Problems in Binder Design: A Cystatin Domain-Containing Protein

The target is a cystatin domain-containing protein from Percomorphaceae.
Target sequence: MMAVMRRTLLAVLLGILEASSLAVQGHQGRHVHMIPGAPSNVSLNDRRLHQVVLTTAYTYNNQSNDAFLFRPSSVHRAQRQIVKGLRYIIDLDVSRTVCRKRVPIPDLSQCEFQPEGRLHQTFRCHTEVWFIPWTNQTTMQVFYCKDTESDVYSHK
Starting binder sequence: MLVFEKDNVELTEELVEKLRRLFERFGMKLYQDPGDEGQIVGKSLTKDPDKEIIVLVDVRDDGRLVARVKGNENSPYVQRLFQEIIEVIEAA

Backbone model:
Amino acid sequence: MMAVMRRTLLAVLLGILEASSLAVQGHQGRHVHMIPGAPSNVSLNDRRLHQVVLTTAYTYNNQSNDAFLFRPSSVHRAQRQIVKGLRYIIDLDVSRTVCRKRVPIPDLSQCEFQPEGRLHQTFRCHTEVWFIPWTNQTTMQVFYCKDTESDVYSHK
Amino acid sequence: MLVFEKDNVELTEELVEKLRRLFERFGMKLYQDPGDEGQIVGKSLTKDPDKEIIVLVDVRDDGRLVARVKGNENSPYVQRLFQEIIEVIEAA
Repeated sequence: MMAVMRRTLLAVLLGILEASSLAVQGHQGRHVHMIPGAPSNVSLNDRRLHQVVLTTAYTYNNQSNDAFLFRPSSVHRAQRQIVKGLRYIIDLDVSRTVCRKRVPIPDLSQCEFQPEGRLHQTFRCHTEVWFIPWTNQTTMQVFYCKDTESDVYSHK
Repeated sequence: MLVFEKDNVELTEELVEKLRRLFERFGMKLYQDPGDEGQIVGKSLTKDPDKEIIVLVDVRDDGRLVARVKGNENSPYVQRLFQEIIEVIEAA
């Protein structure tokens, strides 16, 4: 049995002591730093986040054969990254509502959720959406959902 | 990416307008959804990808304003833009 000890410490940490940190000195000294372009957390009250979350629900409903509409029930995590635009990375739940898919509705957000019981259903979804503010274009780059009672994702 | 953070700063209309004028002086345009109090984006007008600049200013849940400048960090032009953004926000 070999215990292969590698530098598996995997230094996921980025060393920011490089010379690049010297370039920003001299201004007021308040909370100025340089970081990699990693995603950062987004306020759950962010207005664009609400639009992206709704888009995800519409995409789910367009793919679903369910008799009822689903809508966002919770957002567990939201991040944003600057990548030639803004890339939103979101983990959320969508839950079945009392609104039937074949009945026109004015606003999905007004649909009440199914009460606890046989018709109650929630899926955990992951989506990555690229929004370009200067062209107002939105592209769903990643989208998948799974049943919260199962490890199997709802595919498409 | 250059990052500036400051506690308890709101993206007021006055601050957004000051940033708009600043962006215009640097050949950039400011984008904001109507009524969005939490976020603005600045984008350089140049089509040269090596000179592209993207600015994101947003307010986090805890009331902290974060200004991010993505561009050529070795460029004196980008460094001056960042310094002037800080100055506008600090004066707010």
Every structure and outcome below is computed, not measured, so real binding could turn out differently.

1. Problem: The incumbent, meaning the best design so far, is at first the starting design. Its Gln39, on a strand, hydrogen-bonds to target Asp46. What does the replacement Q39L do? Solution: The candidate is predicted to bind worse, and the incumbent stays. The model places no reliable contact for Leu39. A likely reason is that leucine's side chain cannot hydrogen-bond, so it has nothing to offer a charged partner such as Asp46.

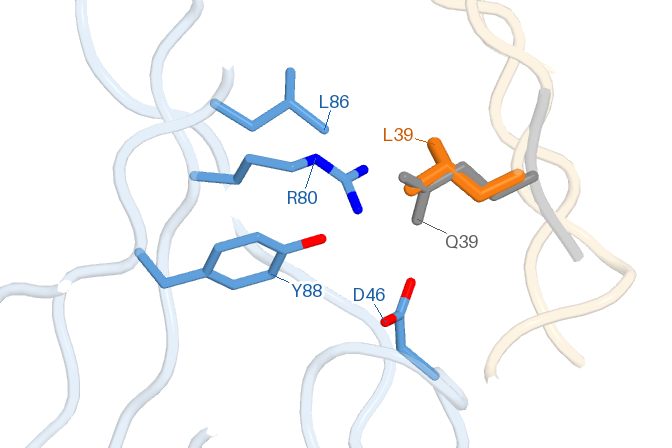
Close-up of Q39L laid onto the earlier design's pose, with the old side chain gray, the new one orange and target residues including Asp46 and Arg80 blue. Here and below, any dashes link polar atoms that lie close in one sampled model; some don't hold up in repeat predictions, and the text doesn't count them.

2. Problem: Two replacements arrive together, F4H and D36K. Binder Phe4, on the first strand, lies against target Arg30 and Val32; Asp36, in a loop, lies against target Arg47. How does the pair fare? Solution: A large predicted loss follows, and the incumbent is kept. Neither new side chain has a dependable modelled contact. Lysine puts a positive charge where an aspartate faced Arg47, which may well hurt, but the pair cannot show how much each replacement contributes.

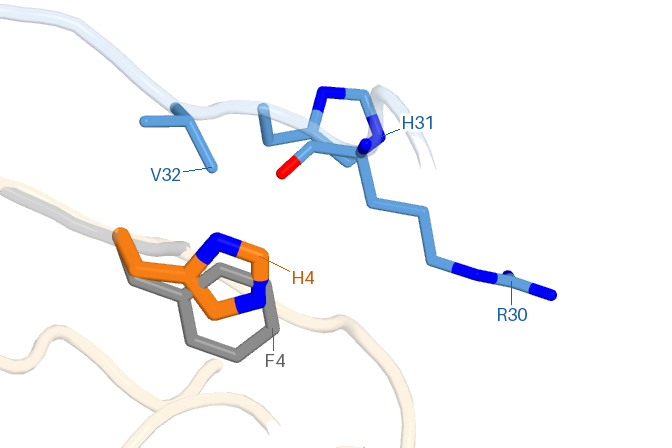
Close-up of F4H laid onto the earlier design's pose, with target Arg30, His31 and Val32.

3. Problem: Binder Lys43, on a strand, rests against target Trp134. What happens with K43E, which reverses the charge? Solution: This candidate is predicted to bind far worse, so it is dropped. Glu43 has no clearly modelled partner. Perhaps a positive side chain sits comfortably beside the electron-rich ring of tryptophan, while a negative one does not.

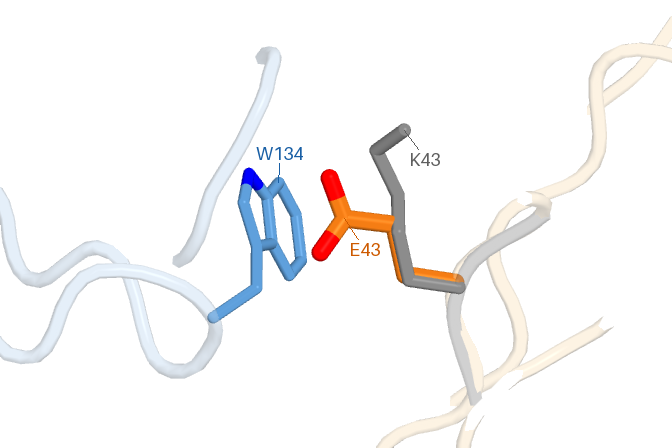
Close-up of K43E laid onto the earlier design's pose, with target Trp134.

4. Problem: Binder Gly38, in a loop, makes no lasting contact with the target. Does G38Y change that? Solution: It is predicted to bind better and becomes the incumbent. Tyr38 now lies against target Ser43 and Asn45, and neighbouring Gln39 gains a hydrogen bond to target Arg80. The probable reason is size: glycine has no side chain to reach the target with, whereas tyrosine has a large one that also tolerates polar surroundings.

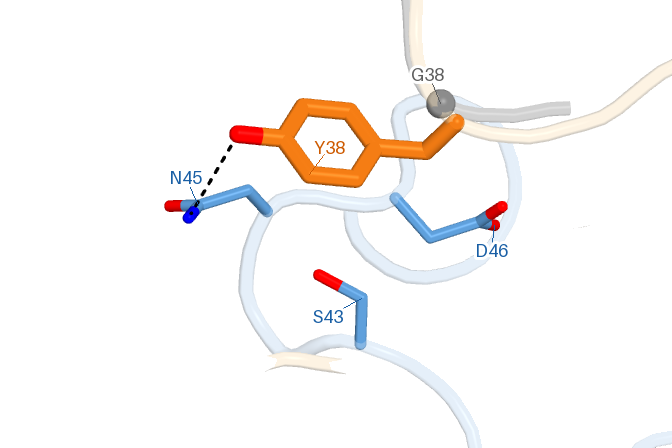
Close-up of G38Y, with target Ser43, Asn45 and Asp46.

5. Problem: Binder Asp7, on the first strand, touches target Gly29 and shares a backbone-to-backbone hydrogen bond with it. What does D7N do? Solution: Predicted binding is about the same, and the incumbent remains. Asn7 keeps no lasting contact with the target. Since losing those contacts costs nothing noticeable, this position probably contributes little.

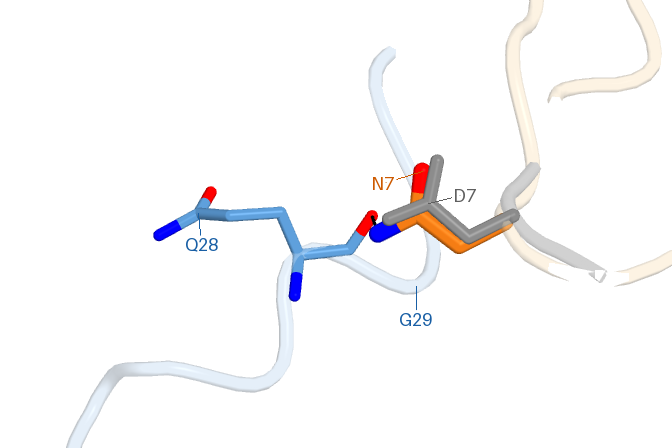
Close-up of D7N, with target Gln28 and Gly29.

6. Problem: Lys43 of the binder still rests on target Trp134. How does K43M, a neutral and flexible replacement, compare? Solution: Again there is a large predicted loss, and the candidate is set aside. Met43 has no reliably placed contact. Because methionine carries no negative charge, repulsion of the kind glutamate might bring cannot be the whole story; losing lysine's positive charge is a cause that would fit both results.

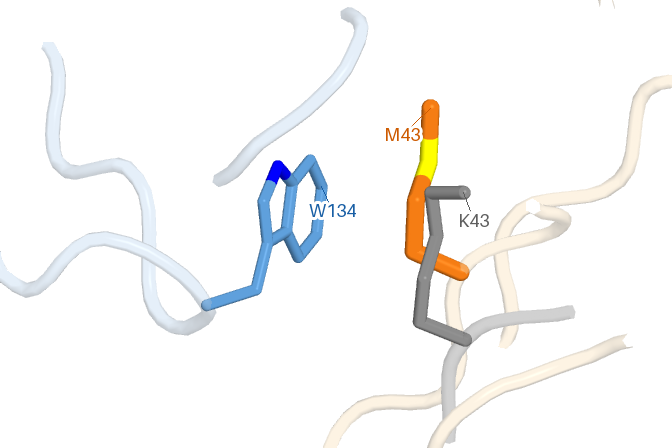
Close-up of K43M, with target Trp134.

7. Problem: Binder Gly35, in a loop, only grazes target Arg47. What follows from G35P? Solution: The candidate is predicted to bind worse, and the incumbent holds. Pro35 has no lasting contact itself, though nearby Asp36 forms a salt bridge with Arg47 and Glu37 comes to rest on the same arginine. Those gains make the loss surprising, and the contacts do not explain it. Proline's rigid ring may simply suit this loop less well than flexible glycine.

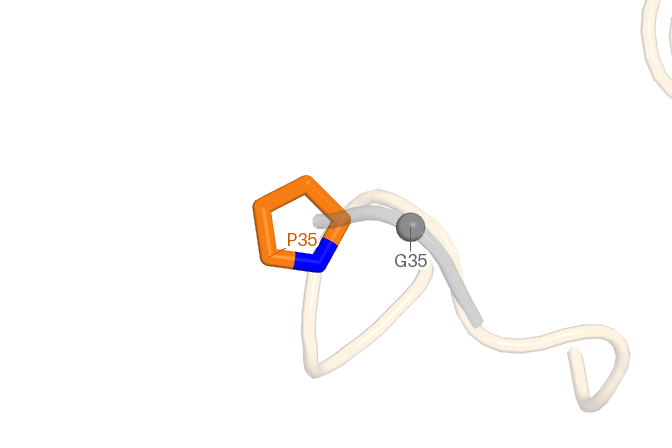
Close-up of G35P, with the old binder laid onto the new pose and no target residue close enough to be drawn.

8. Problem: Lys43, lying on target Trp134, is changed once more, this time by K43H. What is the effect? Solution: A predicted gain makes this candidate the new incumbent. His43 keeps the contact with Trp134, while binder Met1 loses its contact with target Ile35. An aromatic ring can pair well with tryptophan's own, a quality that glutamate and methionine both lack, and this may be why histidine does well.

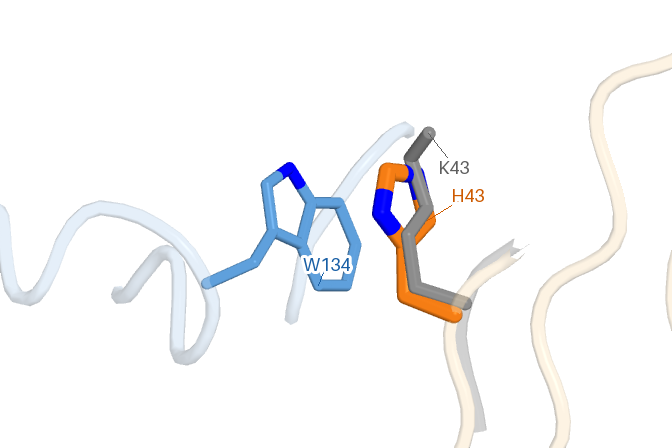
Close-up of K43H, with target Trp134.

9. Problem: I54F and E90D are made together. Binder Ile54, on a strand, touches target Ile82, Lys84 and Trp134; Glu90, on a helix, lies against target Arg30 and forms a salt bridge with it. Can the two changes be absorbed? Solution: The candidate is predicted to bind far worse and is not carried forward. Oddly, Phe54 and Asp90 retain all the contacts of the residues they replace. Binder Glu5 gains a hydrogen bond to target His33, while Lys70 loses one to the backbone of Ile82. Phenylalanine's extra bulk may disturb the strand, but the contacts do not settle it, and the blame cannot be divided.

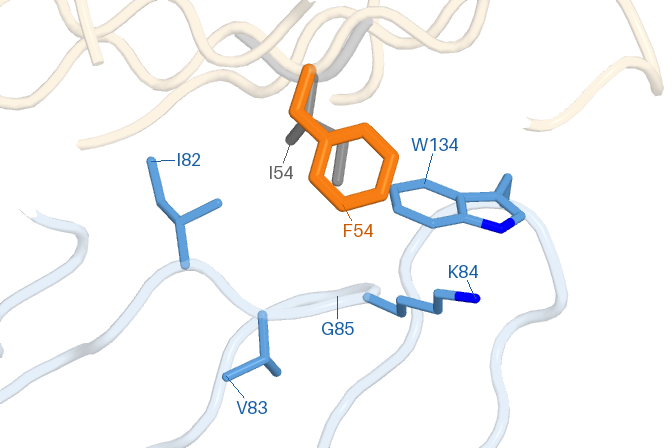
Close-up of I54F, with target Ile82, Lys84, Trp134 and their neighbours.

10. Problem: Binder Ile86, on a helix, lightly brushes target Arg30 and Val32. What does I86R bring? Solution: No real change is predicted, so the incumbent stays. Arg86 finds no lasting contact. A second positive charge has little to gain near Arg30, and the original contact was probably too slight to be missed.

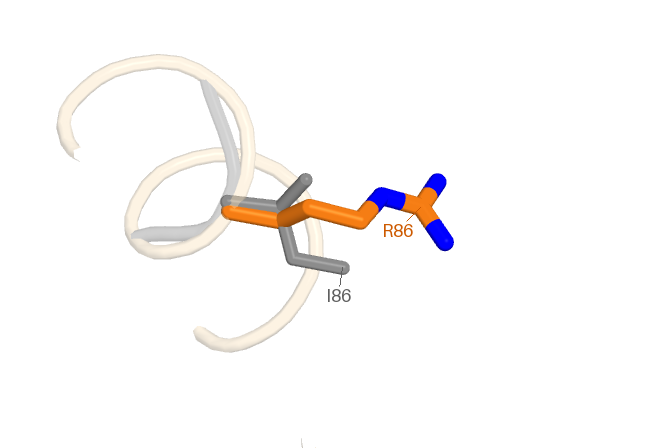
Close-up of I86R, with the old binder laid onto the new pose and no target residue close enough to be drawn.

11. Problem: Binder Leu56, on a strand, covers parts of target Arg80, Ile82 and Leu86. What if L56A trims it? Solution: A predicted loss, and the incumbent is retained. Ala56 reaches only Ile82. Elsewhere, Gly35 gains a backbone hydrogen bond to Arg47 and Val41 touches Leu86, but Arg68 sits near the like-charged Arg80 and Asp58 packs less closely on that arginine. The simplest inference is that alanine is too small to cover this greasy patch.

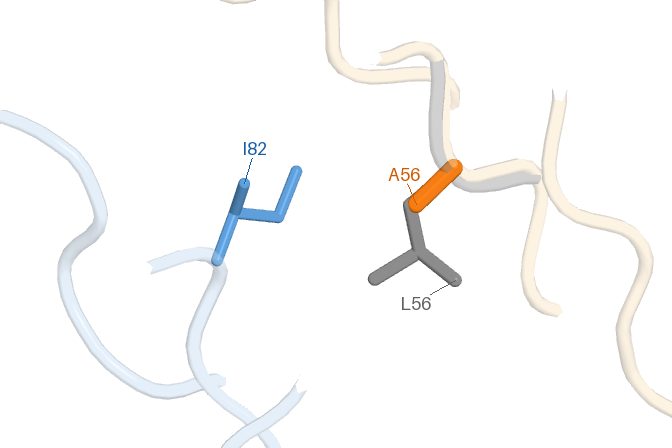
Close-up of L56A, with the old binder laid onto the new pose and target Ile82.

12. Problem: Leu56 of the binder, still against Arg80, Ile82 and Leu86, is now enlarged by L56W. Does more surface help? Solution: The candidate is predicted to bind far worse and is rejected. No contact of Trp56 is modelled with confidence. Tryptophan is probably too bulky for the space that leucine fills.

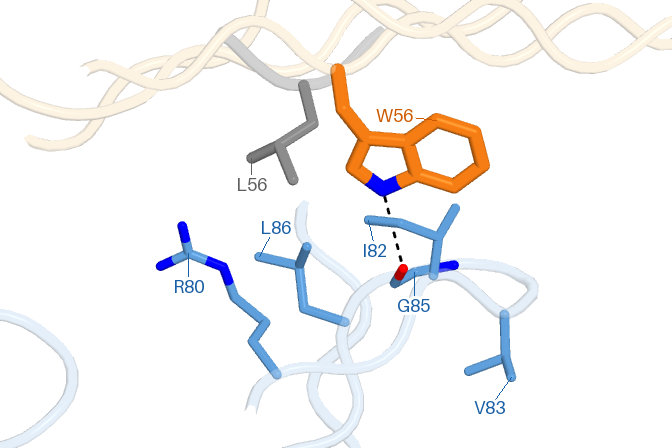
Close-up of L56W, with target Arg80, Ile82, Leu86 and their neighbours.

13. Problem: Binder Val3, on the first strand, shares a backbone-to-backbone hydrogen bond with target His33 and touches target Ile35. What does V3L do? Solution: Predicted binding is essentially unchanged, and the incumbent stays. Leu3 merely skims target Val32. One greasy side chain replaces another here, and the lost contacts seem to matter little.

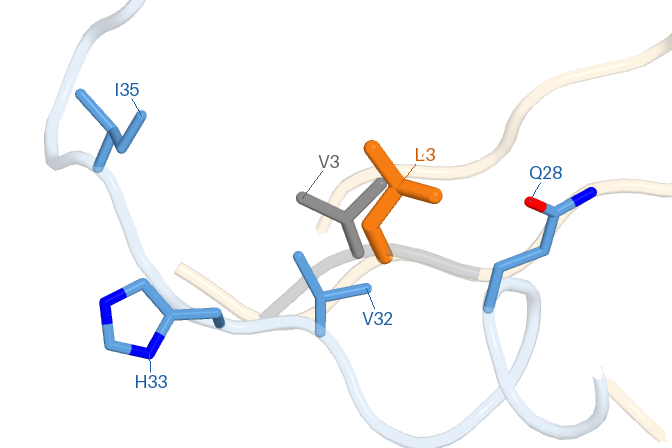
Close-up of V3L, with target Gln28, Val32, His33 and Ile35.

14. Problem: D33E and Q39T come as a pair. Binder Asp33, in a loop, forms a salt bridge with target Arg48; Gln39 hydrogen-bonds to target Arg80 and Tyr88 and lies against Arg80. What is the joint effect? Solution: A large predicted gain makes this candidate the incumbent. Glu33 keeps the salt bridge and now touches both Arg47 and Arg48, while Thr39 hydrogen-bonds to Asp46 and Arg80. Binder Asp36 also gains a hydrogen bond to the backbone of Arg47, though Asp58 loses some packing on Arg80. Glutamate's longer side chain may help it serve both arginines, but the two replacements' shares remain unknown.

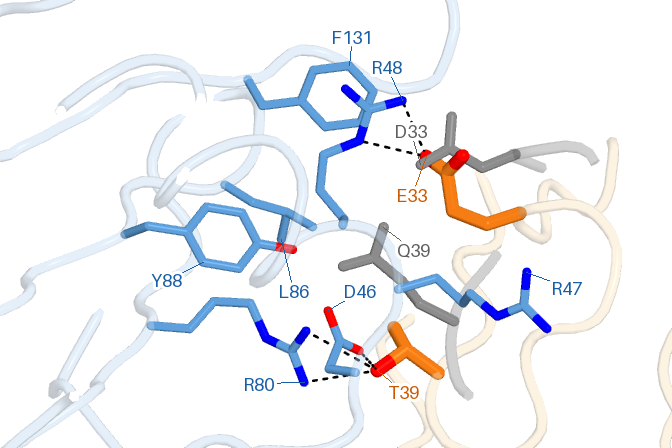
Close-up of Q39T and D33E, with target Asp46, Arg47, Arg48, Arg80 and nearby residues.

15. Problem: Binder Phe4 now makes only slight contact, with target His27. Does the larger ring of F4W find more? Solution: The prediction is a tie, so the incumbent is unchanged. Trp4 has no lasting contact, although Met1 gains a backbone-to-backbone hydrogen bond with target Ile35 and touches Gly37. Extra aromatic surface probably has little to grip here.

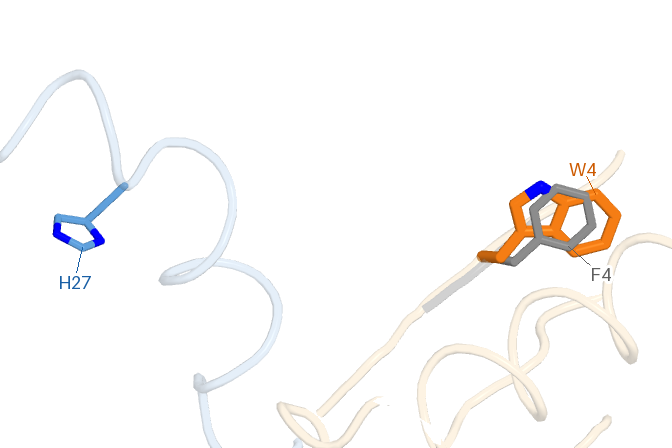
Close-up of F4W, with target His27.

16. Problem: T39Q and K70F are combined. Binder Thr39 hydrogen-bonds to target Asp46 and Arg80; Lys70, on a strand, touches target Ile82 and hydrogen-bonds to its backbone. What results? Solution: The candidate is predicted to bind far worse, and the incumbent survives. Gln39 hydrogen-bonds to Asp46 and Tyr88, and Phe70 still touches Ile82. The whole pose shifts: Glu33 loses its packing on Arg48, and Asp36 its hydrogen bond to the backbone of Arg47. Phenylalanine's side chain cannot replace lysine's hydrogen bond, a plausible part of the cause, but the pair hides each share.

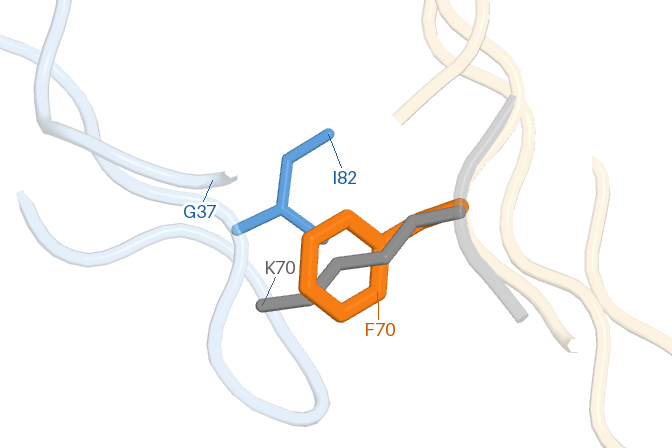
Close-up of K70F, with the old binder laid onto the new pose and target Gly37 and Ile82.

17. Problem: L56F and R68F are made together. Binder Leu56 touches target Ile82 and Leu86; Arg68, on a strand, hydrogen-bonds to target Ser40 and lies against Ile82. How do two phenylalanines perform? Solution: A large predicted loss, so the incumbent is kept. Phe56 touches Ile82, Gly85 and Leu86, and Phe68 touches Pro36 and Ile82. Yet the pose moves, and both Glu33 and Asp36 lose contacts with Arg47. Phe68 cannot make arginine's hydrogen bond to Ser40, which may contribute, though neither replacement can be judged alone.

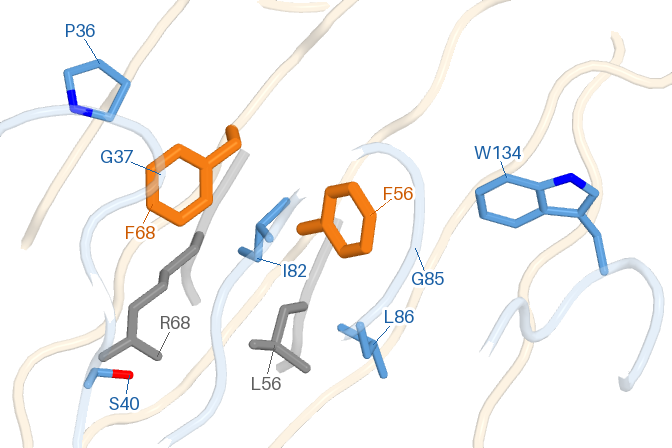
Close-up of L56F and R68F, with target Pro36, Ser40, Ile82, Leu86 and nearby residues.

The overall best is the candidate from problem 14, which carries G38Y, K43H, D33E and Q39T and is predicted to bind far better than the starting design.
Final binder sequence: MLVFEKDNVELTEELVEKLRRLFERFGMKLYQEPGDEYTIVGHSLTKDPDKEIIVLVDVRDDGRLVARVKGNENSPYVQRLFQEIIEVIEAA

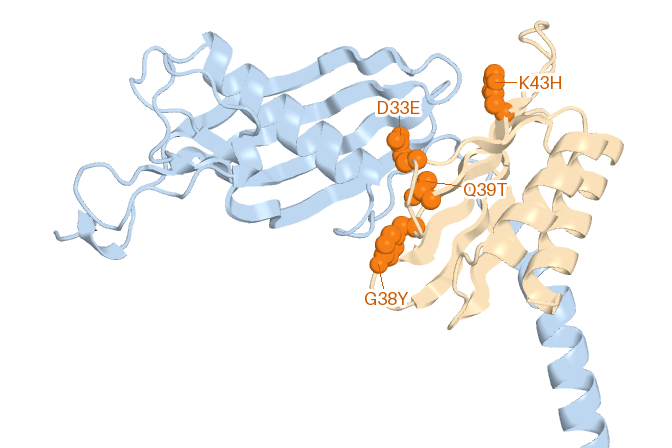
The whole final complex, with the target pale blue, the binder pale orange and the side chains that differ from the start shown as orange spheres.

What does this target want from a binder? The predictions favor a greasy and aromatic centre with charged and polar groups around it. Binder Tyr31, Val41 and His43 meet target Pro133 and Trp134. At position 43, histidine does best, lysine is acceptable, and glutamate and methionine are best avoided. Ile54 and Leu56 cover Ile82 and its neighbours; at 56, leucine is favored over smaller alanine and bulkier tryptophan.

Around this centre, acidic side chains suit the target's basic ones: Glu33 with Arg47 and Arg48, Glu52 with Lys84, and Asp58 with Arg80. Position 39 calls for a side chain that can hydrogen-bond, not leucine, and position 38 rewards tyrosine over glycine. Proline at 35 is disfavored. Lys70 and Arg68 offer hydrogen bonds that phenylalanine's side chain cannot, though both were changed only alongside other residues, as were Asp33, Asp36 and Ile54, so advice there is tentative. Tyr31, Val41, Glu52 and Asp58 were never varied, so their importance is inferred from contacts alone. Positions 3, 7 and 86 tolerate the single changes tried, as does 4 with tryptophan, and they look like poor places to seek large gains.